Scientist: The surface this antibody Fv covers is mostly β-strand, with an adjoining loop and a stretch of helix, on a lyase/dioxygenase from Bacillota.

The target is: MIINKIGKVTIYVKDQEDAKDFWLNKVGFVLKFEQPMGPDFSWIEVGPSEDEFTTLVLYSREAMEQHDPSKIAHPSILFSTSDIESAYEKLKQNGVEVGEMLRMPFGNMFSFKDQDGNDYILREDK

The starting antibody is: VH: QVQLQQSGPRLVRPSQTLSLTCAISGDSISTTASQWSWIRQSPSRGLEWLGRTVFILYWLNDYAVSVKSRITVNPDTSRNQFTLQLNSVTPEDTALYYCARLPEFRKSPTGLYFIYWGQGTLVTVSS VL: QSALTQPASVSGSPGQSITISCTGTSSDVGKKNYVNWYQQHPDKAPKVLLYEVSKRPSGVSSRFSGSKSGNTASLTISGLQAEDQADYHCSSFASIDLFVFGGGTKLTVL

Computed backbone of the complex, before any changes:
């Protein structure tokens, strides 16, 4: 086996505290890891639960722009949920911009935007 | 358990380069966000943080202003170690040199203190 | 020179309390609570006593306590014992040099 797991997925954010608020308080993720790296930025990982191995890294866009701006891109992420109707209602209640529900043969899904206007897809598995 | 083992020459002549190595066991130098530092101690200046290397998608290096023009800290992933190079040394660079690391971090921000230390290397710079 | 100012030496008798000061600036000690204290015996590496101003790692006696007011942090050692004779260093996580230290304080137990 060459690759065992997807470890970390990096999202480049305009403001790390705004991103923490979005993912922790509006989406309901948990903080997995945080360490100050300098006066203006930290290493931050969030995820859907304590048990989930894969984390989102909320990386300062400004810090990466100063190092290598060619690495700044937004990944296409499809998140999974077991109850998409509940998730849709909760995200709306928390003020998250959500798209229309798409009804698909293998799962309903909708898009939502983060604090910087980046898009994500949430889909109900099976 | 993280352990840090130092090596390198104890006598260096002025204007030469001081080079020290810190070998790591019990952890990987490439562990994300683990900060690997060099600190020195002299009677006249006490403890001085010199610089660090840390892997956060790329290797980030930071150096103290007082030595920034002369210092390099290099990770060596193949040997699981990191090095200090200090160019153009003078007798004022005579000090006890330590490599050091912060504690393992978890969910919330934790202490920014050095818990793991190498055994120290007394380097004398004399003409 | 040291970024943080400590007295060069202090002394006390067994059973007394002593306090060691550590003065910085609004950019380090005064900015956030990333102030640490280290104890160092001869021929040994520094060992952390307190972090985040007043927190004790596991195994550190409650005789060691810390506080901060403005740009000055303080280490207090109560019930002074002979083995407390050592050098004491403060440090802070700072804006320019990420980790800055005081000049150290030699504690003599009389």

Colleague: Every structure and outcome here is a computational prediction, unconfirmed by experiment. H: and L: mark heavy- and light-chain residues, numbered sequentially along each chain, and unprefixed residues belong to the target. The starting antibody is our first working design.

Scientist: The first design changes H:alanine 33 to isoleucine, H:lysine 107 to threonine and L:serine 95 to lysine. H:Ala33 sits against Phe33 and Trp43, H:Lys107 forms a salt bridge with Glu50, and L:Ser95 touches Pro39. What happens?

Colleague: It scores far below the working design. H:Ile33 adds contact with Gln35, but the salt bridge disappears, L:Lys95 only grazes the target loop, and H:Pro109 leaves Glu34. The losses may outweigh the gain, though no single substitution can be blamed.

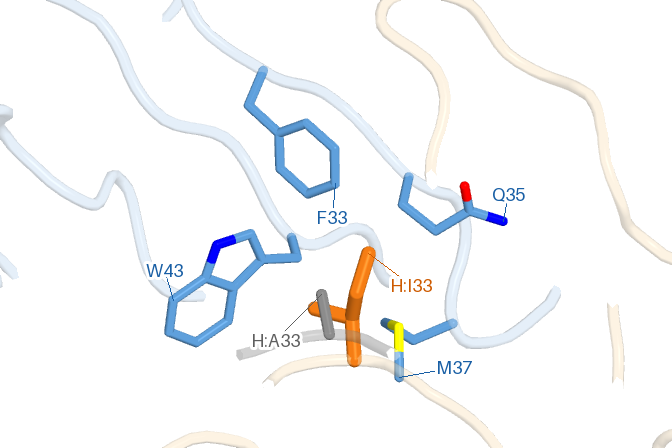
H:alanine 33 to isoleucine is shown near Phe33, Gln35 and Trp43, with the old side chain gray, the new one orange and target residues blue. Each close-up shows one of several predicted models, with close polar atoms joined by dashes; the text counts only contacts that most of the models share.

Scientist: What about H:arginine 106 to leucine with H:lysine 107 to valine, in CDR-H3? The arginine brushes Lys32 through Glu34, and the lysine pairs with Glu50.

Colleague: Predicted affinity is lower. Both new side chains merely skim that strand, so a charge pair is probably surrendered for little hydrophobic burial.

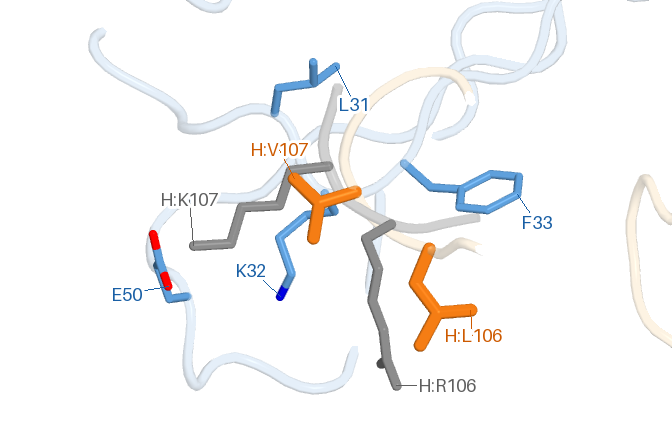
H:arginine 106 to leucine and H:lysine 107 to valine appear with Leu31, Lys32, Phe33 and Glu50.

Scientist: Next come H:tyrosine 58 to glycine and H:lysine 107 to tyrosine. H:Tyr58, in CDR-H2, lies against the helical Met64 and His67, while the lysine has its salt bridge.

Colleague: The calculation strongly disfavors this. Glycine makes no lasting contact and H:Tyr107 hardly reaches the strand. H:Leu60 picks up His67, but that apparently cannot replace both the ring and the charge.

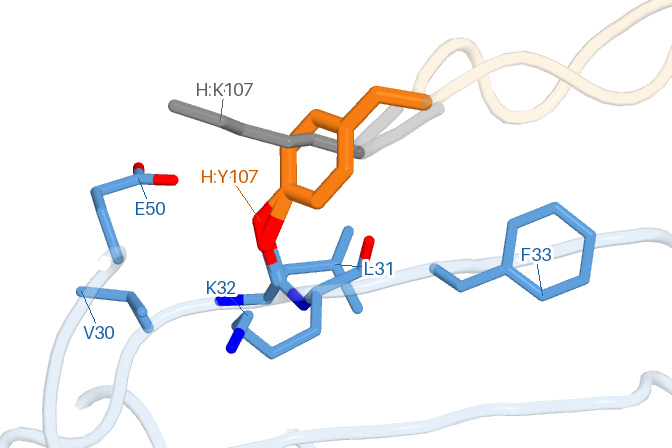
H:lysine 107 to tyrosine is drawn with Leu31, Lys32, Phe33 and Glu50.

Scientist: And H:isoleucine 56 to tyrosine with H:leucine 57 to isoleucine? H:Ile56 nestles among Met37, Phe41 and Trp43, its backbone hydrogen-bonded to Tyr59. H:Leu57 touches Thr10, Trp43 and Tyr59.

Colleague: Predicted affinity is much lower. The antibody cannot be placed reliably, so there are no new contacts to interpret. This patch may not accommodate the extra bulk or altered branching.

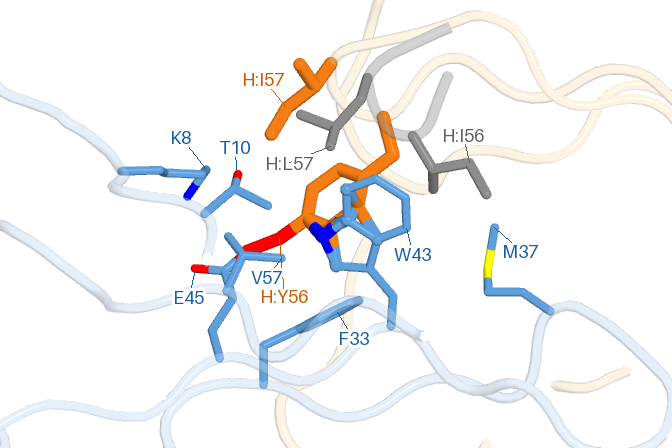
H:isoleucine 56 to tyrosine and H:leucine 57 to isoleucine appear with Thr10, Met37 and Trp43.

Scientist: Another design changes H:threonine 32 to isoleucine, H:phenylalanine 105 to arginine and H:proline 109 to arginine. H:Thr32, in CDR-H1, contacts Lys8 and Trp43, H:Phe105 meets Gln35, and H:Pro109 meets Glu34.

Colleague: It scores above the working design and replaces it. H:Ile32 and H:Arg109 keep their predecessors' partners. H:Arg105 lies on Phe33, hydrogen-bonds to the Lys32 backbone and pairs with Glu45, despite the positive Lys8 nearby. H:Ser108 gains a backbone-to-backbone bond with Glu34, and H:Thr110 bonds to Gln35. This polar network plausibly outweighs the Glu50 bridge, which H:Lys107 loses, but the substitutions share the credit.

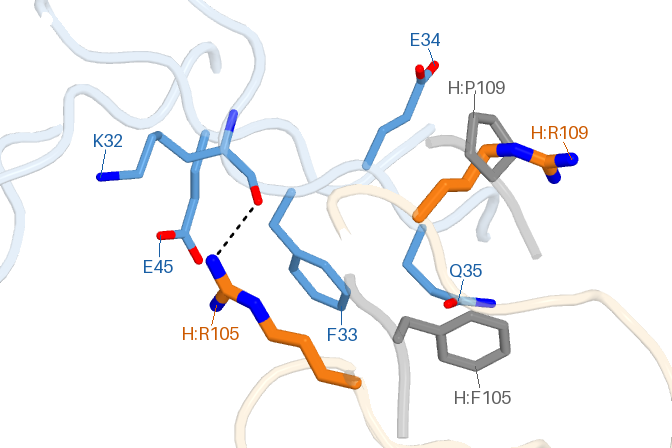
H:phenylalanine 105 to arginine and H:proline 109 to arginine are shown with Lys32 through Gln35 and Glu45.

Scientist: From there, what of H:tyrosine 58 to tryptophan and H:arginine 105 to glycine? The tyrosine still covers Met64 and His67, and the arginine holds Lys32, Phe33 and Glu45.

Colleague: That is disfavored. H:Trp58 keeps the helix contacts, adds Tyr59 and hydrogen-bonds to His67, while H:Gly105 offers only a backbone bond to Gln35. H:Ile56 also loses Phe41 and its bond to Tyr59. Removing the arginine could mask any benefit from the larger ring.

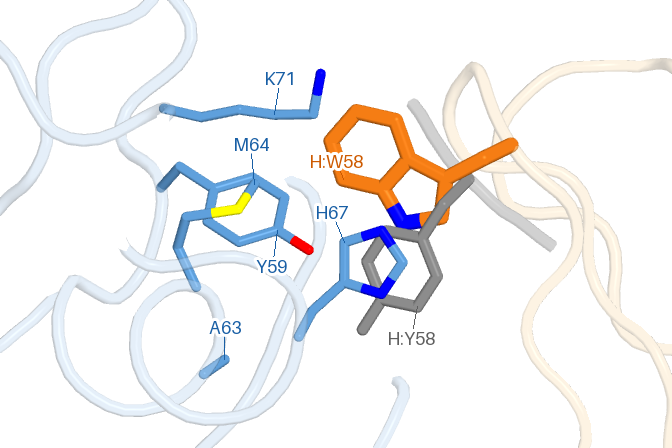
H:tyrosine 58 to tryptophan is drawn with Tyr59, Met64 and His67.

Scientist: Consider H:isoleucine 32 to serine and H:isoleucine 56 to glycine. Both isoleucines touch Trp43, the first also reaching Lys8 and the second Met37 and Phe41.

Colleague: It scores below the working design. H:Ser32 retains only Trp43, which H:Gly56 scarcely reaches, and H:Thr110 loses its Gln35 bond. H:Leu57 gains Tyr12, but thinner packing around Trp43 is a likely cost.

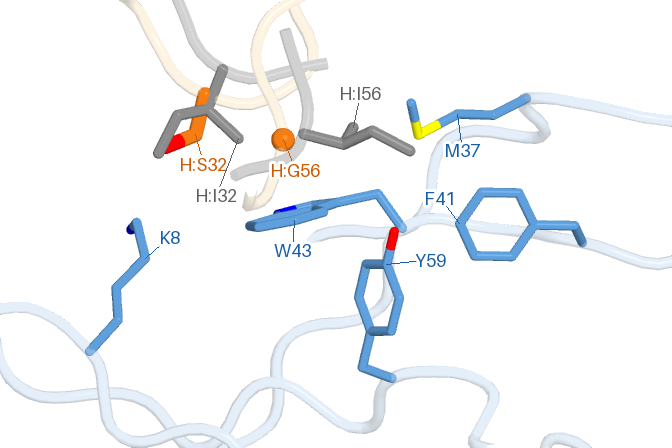
H:isoleucine 32 to serine and H:isoleucine 56 to glycine appear with Lys8, Met37, Phe41 and Trp43.

Scientist: Suppose H:isoleucine 56 to glycine comes instead with L:lysine 31 to arginine, in CDR-L1, where the lysine just grazes Pro39.

Colleague: Predicted affinity is about unchanged, and the working design stays. Glycine again gives up the isoleucine's packing, but H:Leu57 reaches Tyr12 and Met64, and L:Arg31 forms a salt bridge with Asp40. These gains may compensate, so H:Ile56 seems dispensable in this combination.

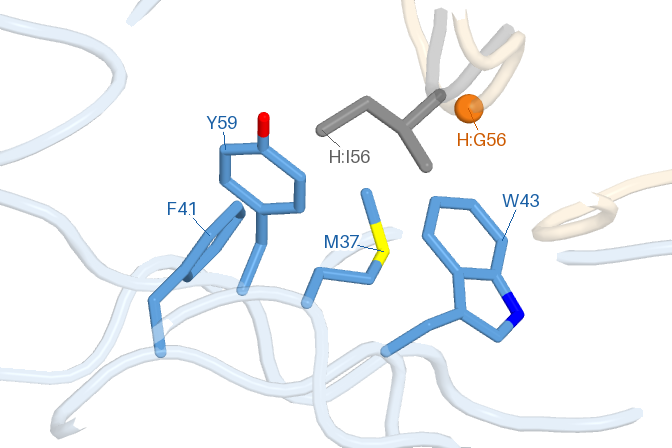
H:isoleucine 56 to glycine is shown with Met37, Phe41, Trp43 and Tyr59.

Scientist: How about H:isoleucine 32 to arginine with H:serine 108 to valine? The isoleucine rests on Lys8 and Trp43. The serine touches Leu31 and bonds backbone to backbone with Glu34.

Colleague: It is heavily disfavored. H:Arg32 keeps both contacts but brings positive charge beside Lys8. H:Val108 touches Leu31 and Lys32 without the backbone bond, and the hydrogen bond to Tyr59 passes from H:Ile56 to H:Tyr58. Repulsion and poorer strand pairing could both contribute.

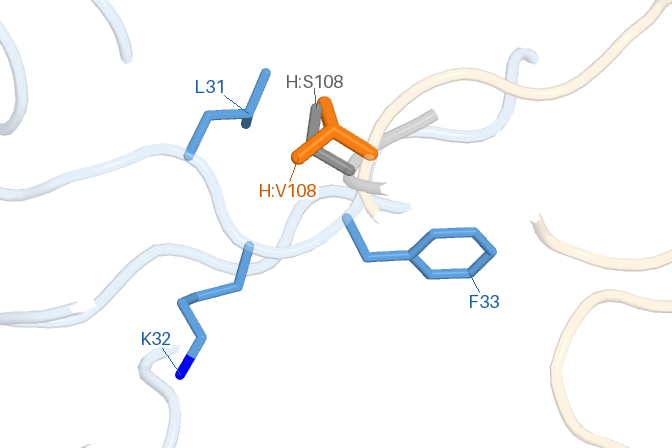
H:serine 108 to valine appears beside Leu31, Lys32 and Phe33.

Scientist: And H:serine 108 to proline, at that same spot, with H:leucine 102 to glycine? The leucine only brushes Gln35.

Colleague: Predicted affinity is higher, so both are carried forward. H:Pro108 preserves the Leu31 contact and Glu34 bond, while H:Gly102 has no stable partner. H:Thr110 gains hydrogen bonds to the Glu34 backbone and H:Gln35 meets Met37, though L:Phe93 leaves Pro36. Proline may set the loop in a shape suited to strand pairing, and glycine may let it settle there.

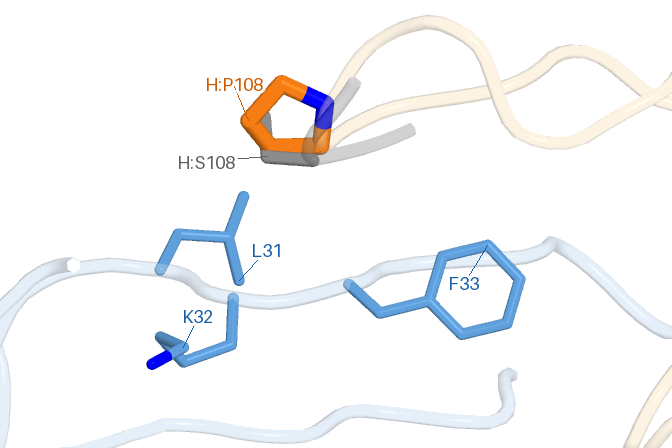
H:serine 108 to proline appears beside Leu31, Lys32 and Phe33.

Scientist: Next are H:alanine 33 to glycine, H:threonine 110 to serine and L:phenylalanine 93 to tyrosine. The alanine now touches Phe33, Gln35 and Trp43, the threonine bonds to Glu34 and Gln35, and the phenylalanine covers Gly38 and Pro39.

Colleague: The calculation disfavors them. H:Gly33 makes only glancing contact, H:Ser110 keeps just the backbone pairing with Glu34, and L:Tyr93 keeps only Pro39. H:Arg105 loses its Lys32 bond, and L:Lys31 loses a bridge it has formed with Asp40. Several small losses probably add up.

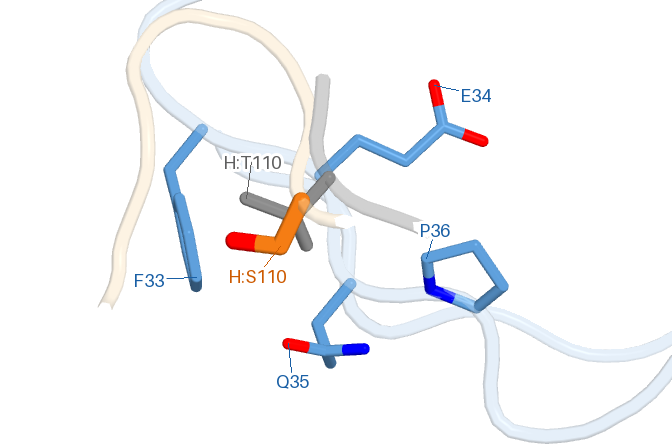
H:threonine 110 to serine is drawn with Phe33 through Pro36.

Scientist: What about returning H:arginine 105 to phenylalanine, with L:tyrosine 34 to tryptophan? The arginine engages Phe33 and the Lys32 backbone, and the tyrosine lies on Pro36 and Pro39.

Colleague: That scores far below the working design. H:Phe105 touches Phe33 and Gln35, but its ring cannot supply the hydrogen bond. L:Trp34 loses Pro39, and H:Thr110 drops a bond to Glu34. The cost could arise at the strand, the loop or both.

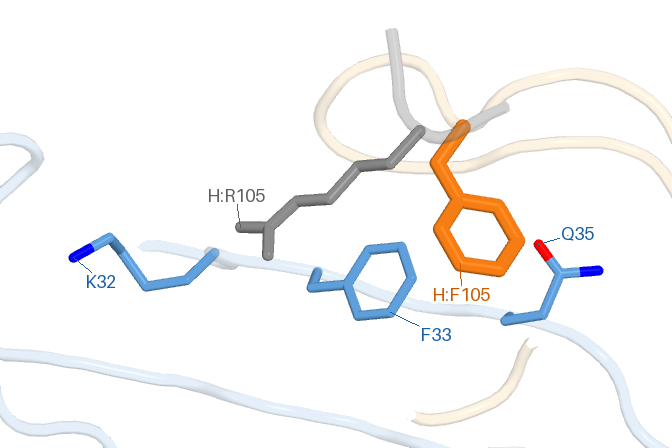
H:arginine 105 to phenylalanine is shown with Lys32, Phe33 and Gln35.

Scientist: Then there is H:leucine 60 to lysine with L:alanine 94 to isoleucine. The leucine skims Phe41, and the alanine, in CDR-L3, has no consistent target contact.

Colleague: This is favored and becomes the working design. Neither new residue holds a contact with the target, while L:Lys31 loses its Asp40 bridge and L:Lys32 its bond to the Pro39 backbone. The contacts do not explain the gain.

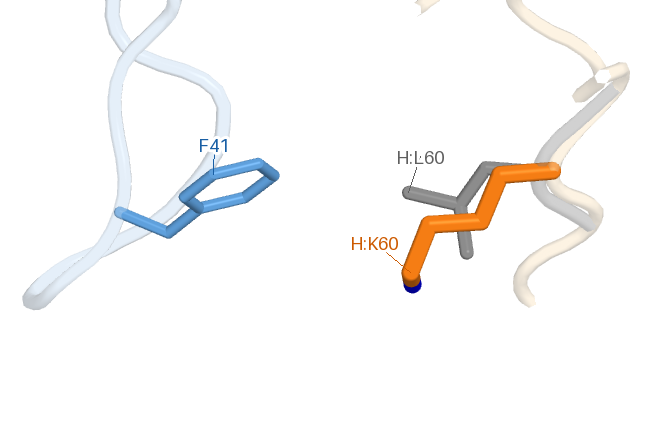
H:leucine 60 to lysine is drawn with Phe41.

Scientist: And H:isoleucine 56 to valine with H:glycine 111 to threonine? The isoleucine contacts Phe41 and Trp43 and bonds to Tyr59, and the glycine's backbone bonds to Gln35.

Colleague: Predicted affinity is far lower. Those contacts survive and H:Arg105 regains Glu45, but H:Thr110 loses hydrogen bonds to Glu34 and Gln35, and H:Leu112 comes off Met37. Since even H:Gly56 is tolerated in one combination, I suspect H:Thr111 distorts CDR-H3, though nothing isolates it.

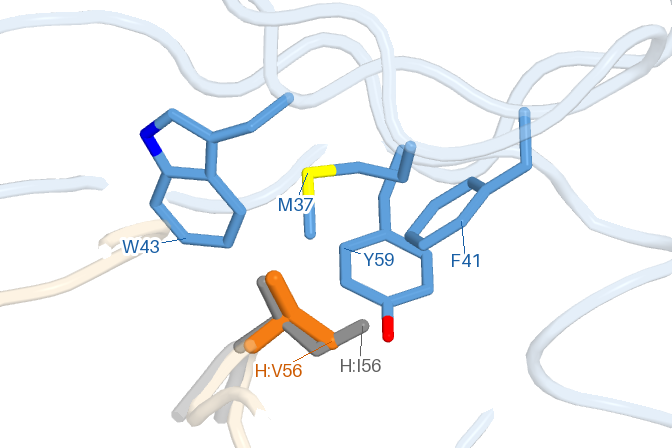
H:isoleucine 56 to valine appears with Met37, Phe41, Trp43 and Tyr59.

Scientist: Which design comes out best overall?

Colleague: The one carrying H:Ile32, H:Lys60, H:Gly102, H:Arg105, H:Pro108, H:Arg109 and L:Ile94. It scores far above the start, with a confidently predicted interface.

Its sequence is: VH: QVQLQQSGPRLVRPSQTLSLTCAISGDSISTIASQWSWIRQSPSRGLEWLGRTVFILYWKNDYAVSVKSRITVNPDTSRNQFTLQLNSVTPEDTALYYCARGPERRKPRTGLYFIYWGQGTLVTVSS VL: QSALTQPASVSGSPGQSITISCTGTSSDVGKKNYVNWYQQHPDKAPKVLLYEVSKRPSGVSSRFSGSKSGNTASLTISGLQAEDQADYHCSSFISIDLFVFGGGTKLTVL

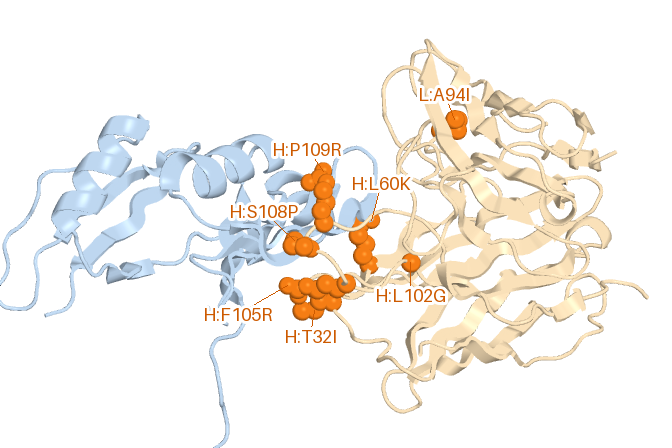
The whole final complex shows the target in pale blue and the antibody in pale orange, with side chains that differ from the start as orange spheres.

Scientist: So what does this target want from a binder?

Colleague: The predictions favor a CDR-H3 that hydrogen-bonds along the strand from Leu31 to Gln35. H:Arg105 offers a long donor side chain to the Lys32 backbone, H:Pro108 and H:Thr110 pair with the Glu34 backbone, and the small H:Gly111 bonds to Gln35. H:Arg109 matches the charge of Glu34, despite Lys20 nearby.

They also favor aliphatic side chains around Trp43, namely H:Ile32, H:Ala33, H:Ile56 and H:Leu57. Aromatic rings cover the flanks, with H:Tyr58 on Met64 and His67, and L:Tyr34 and L:Phe93 on Pro39. H:Gln35, H:Arg52 and H:Val54 surround Met37, although no design varies them.

They disfavor designs that put positive charge at H:32, beside Lys8, strip the side chain from H:58, replace H:Arg105, or add bulk at H:56, H:111 or L:34. Because every design combines substitutions, each of these preferences remains an inference.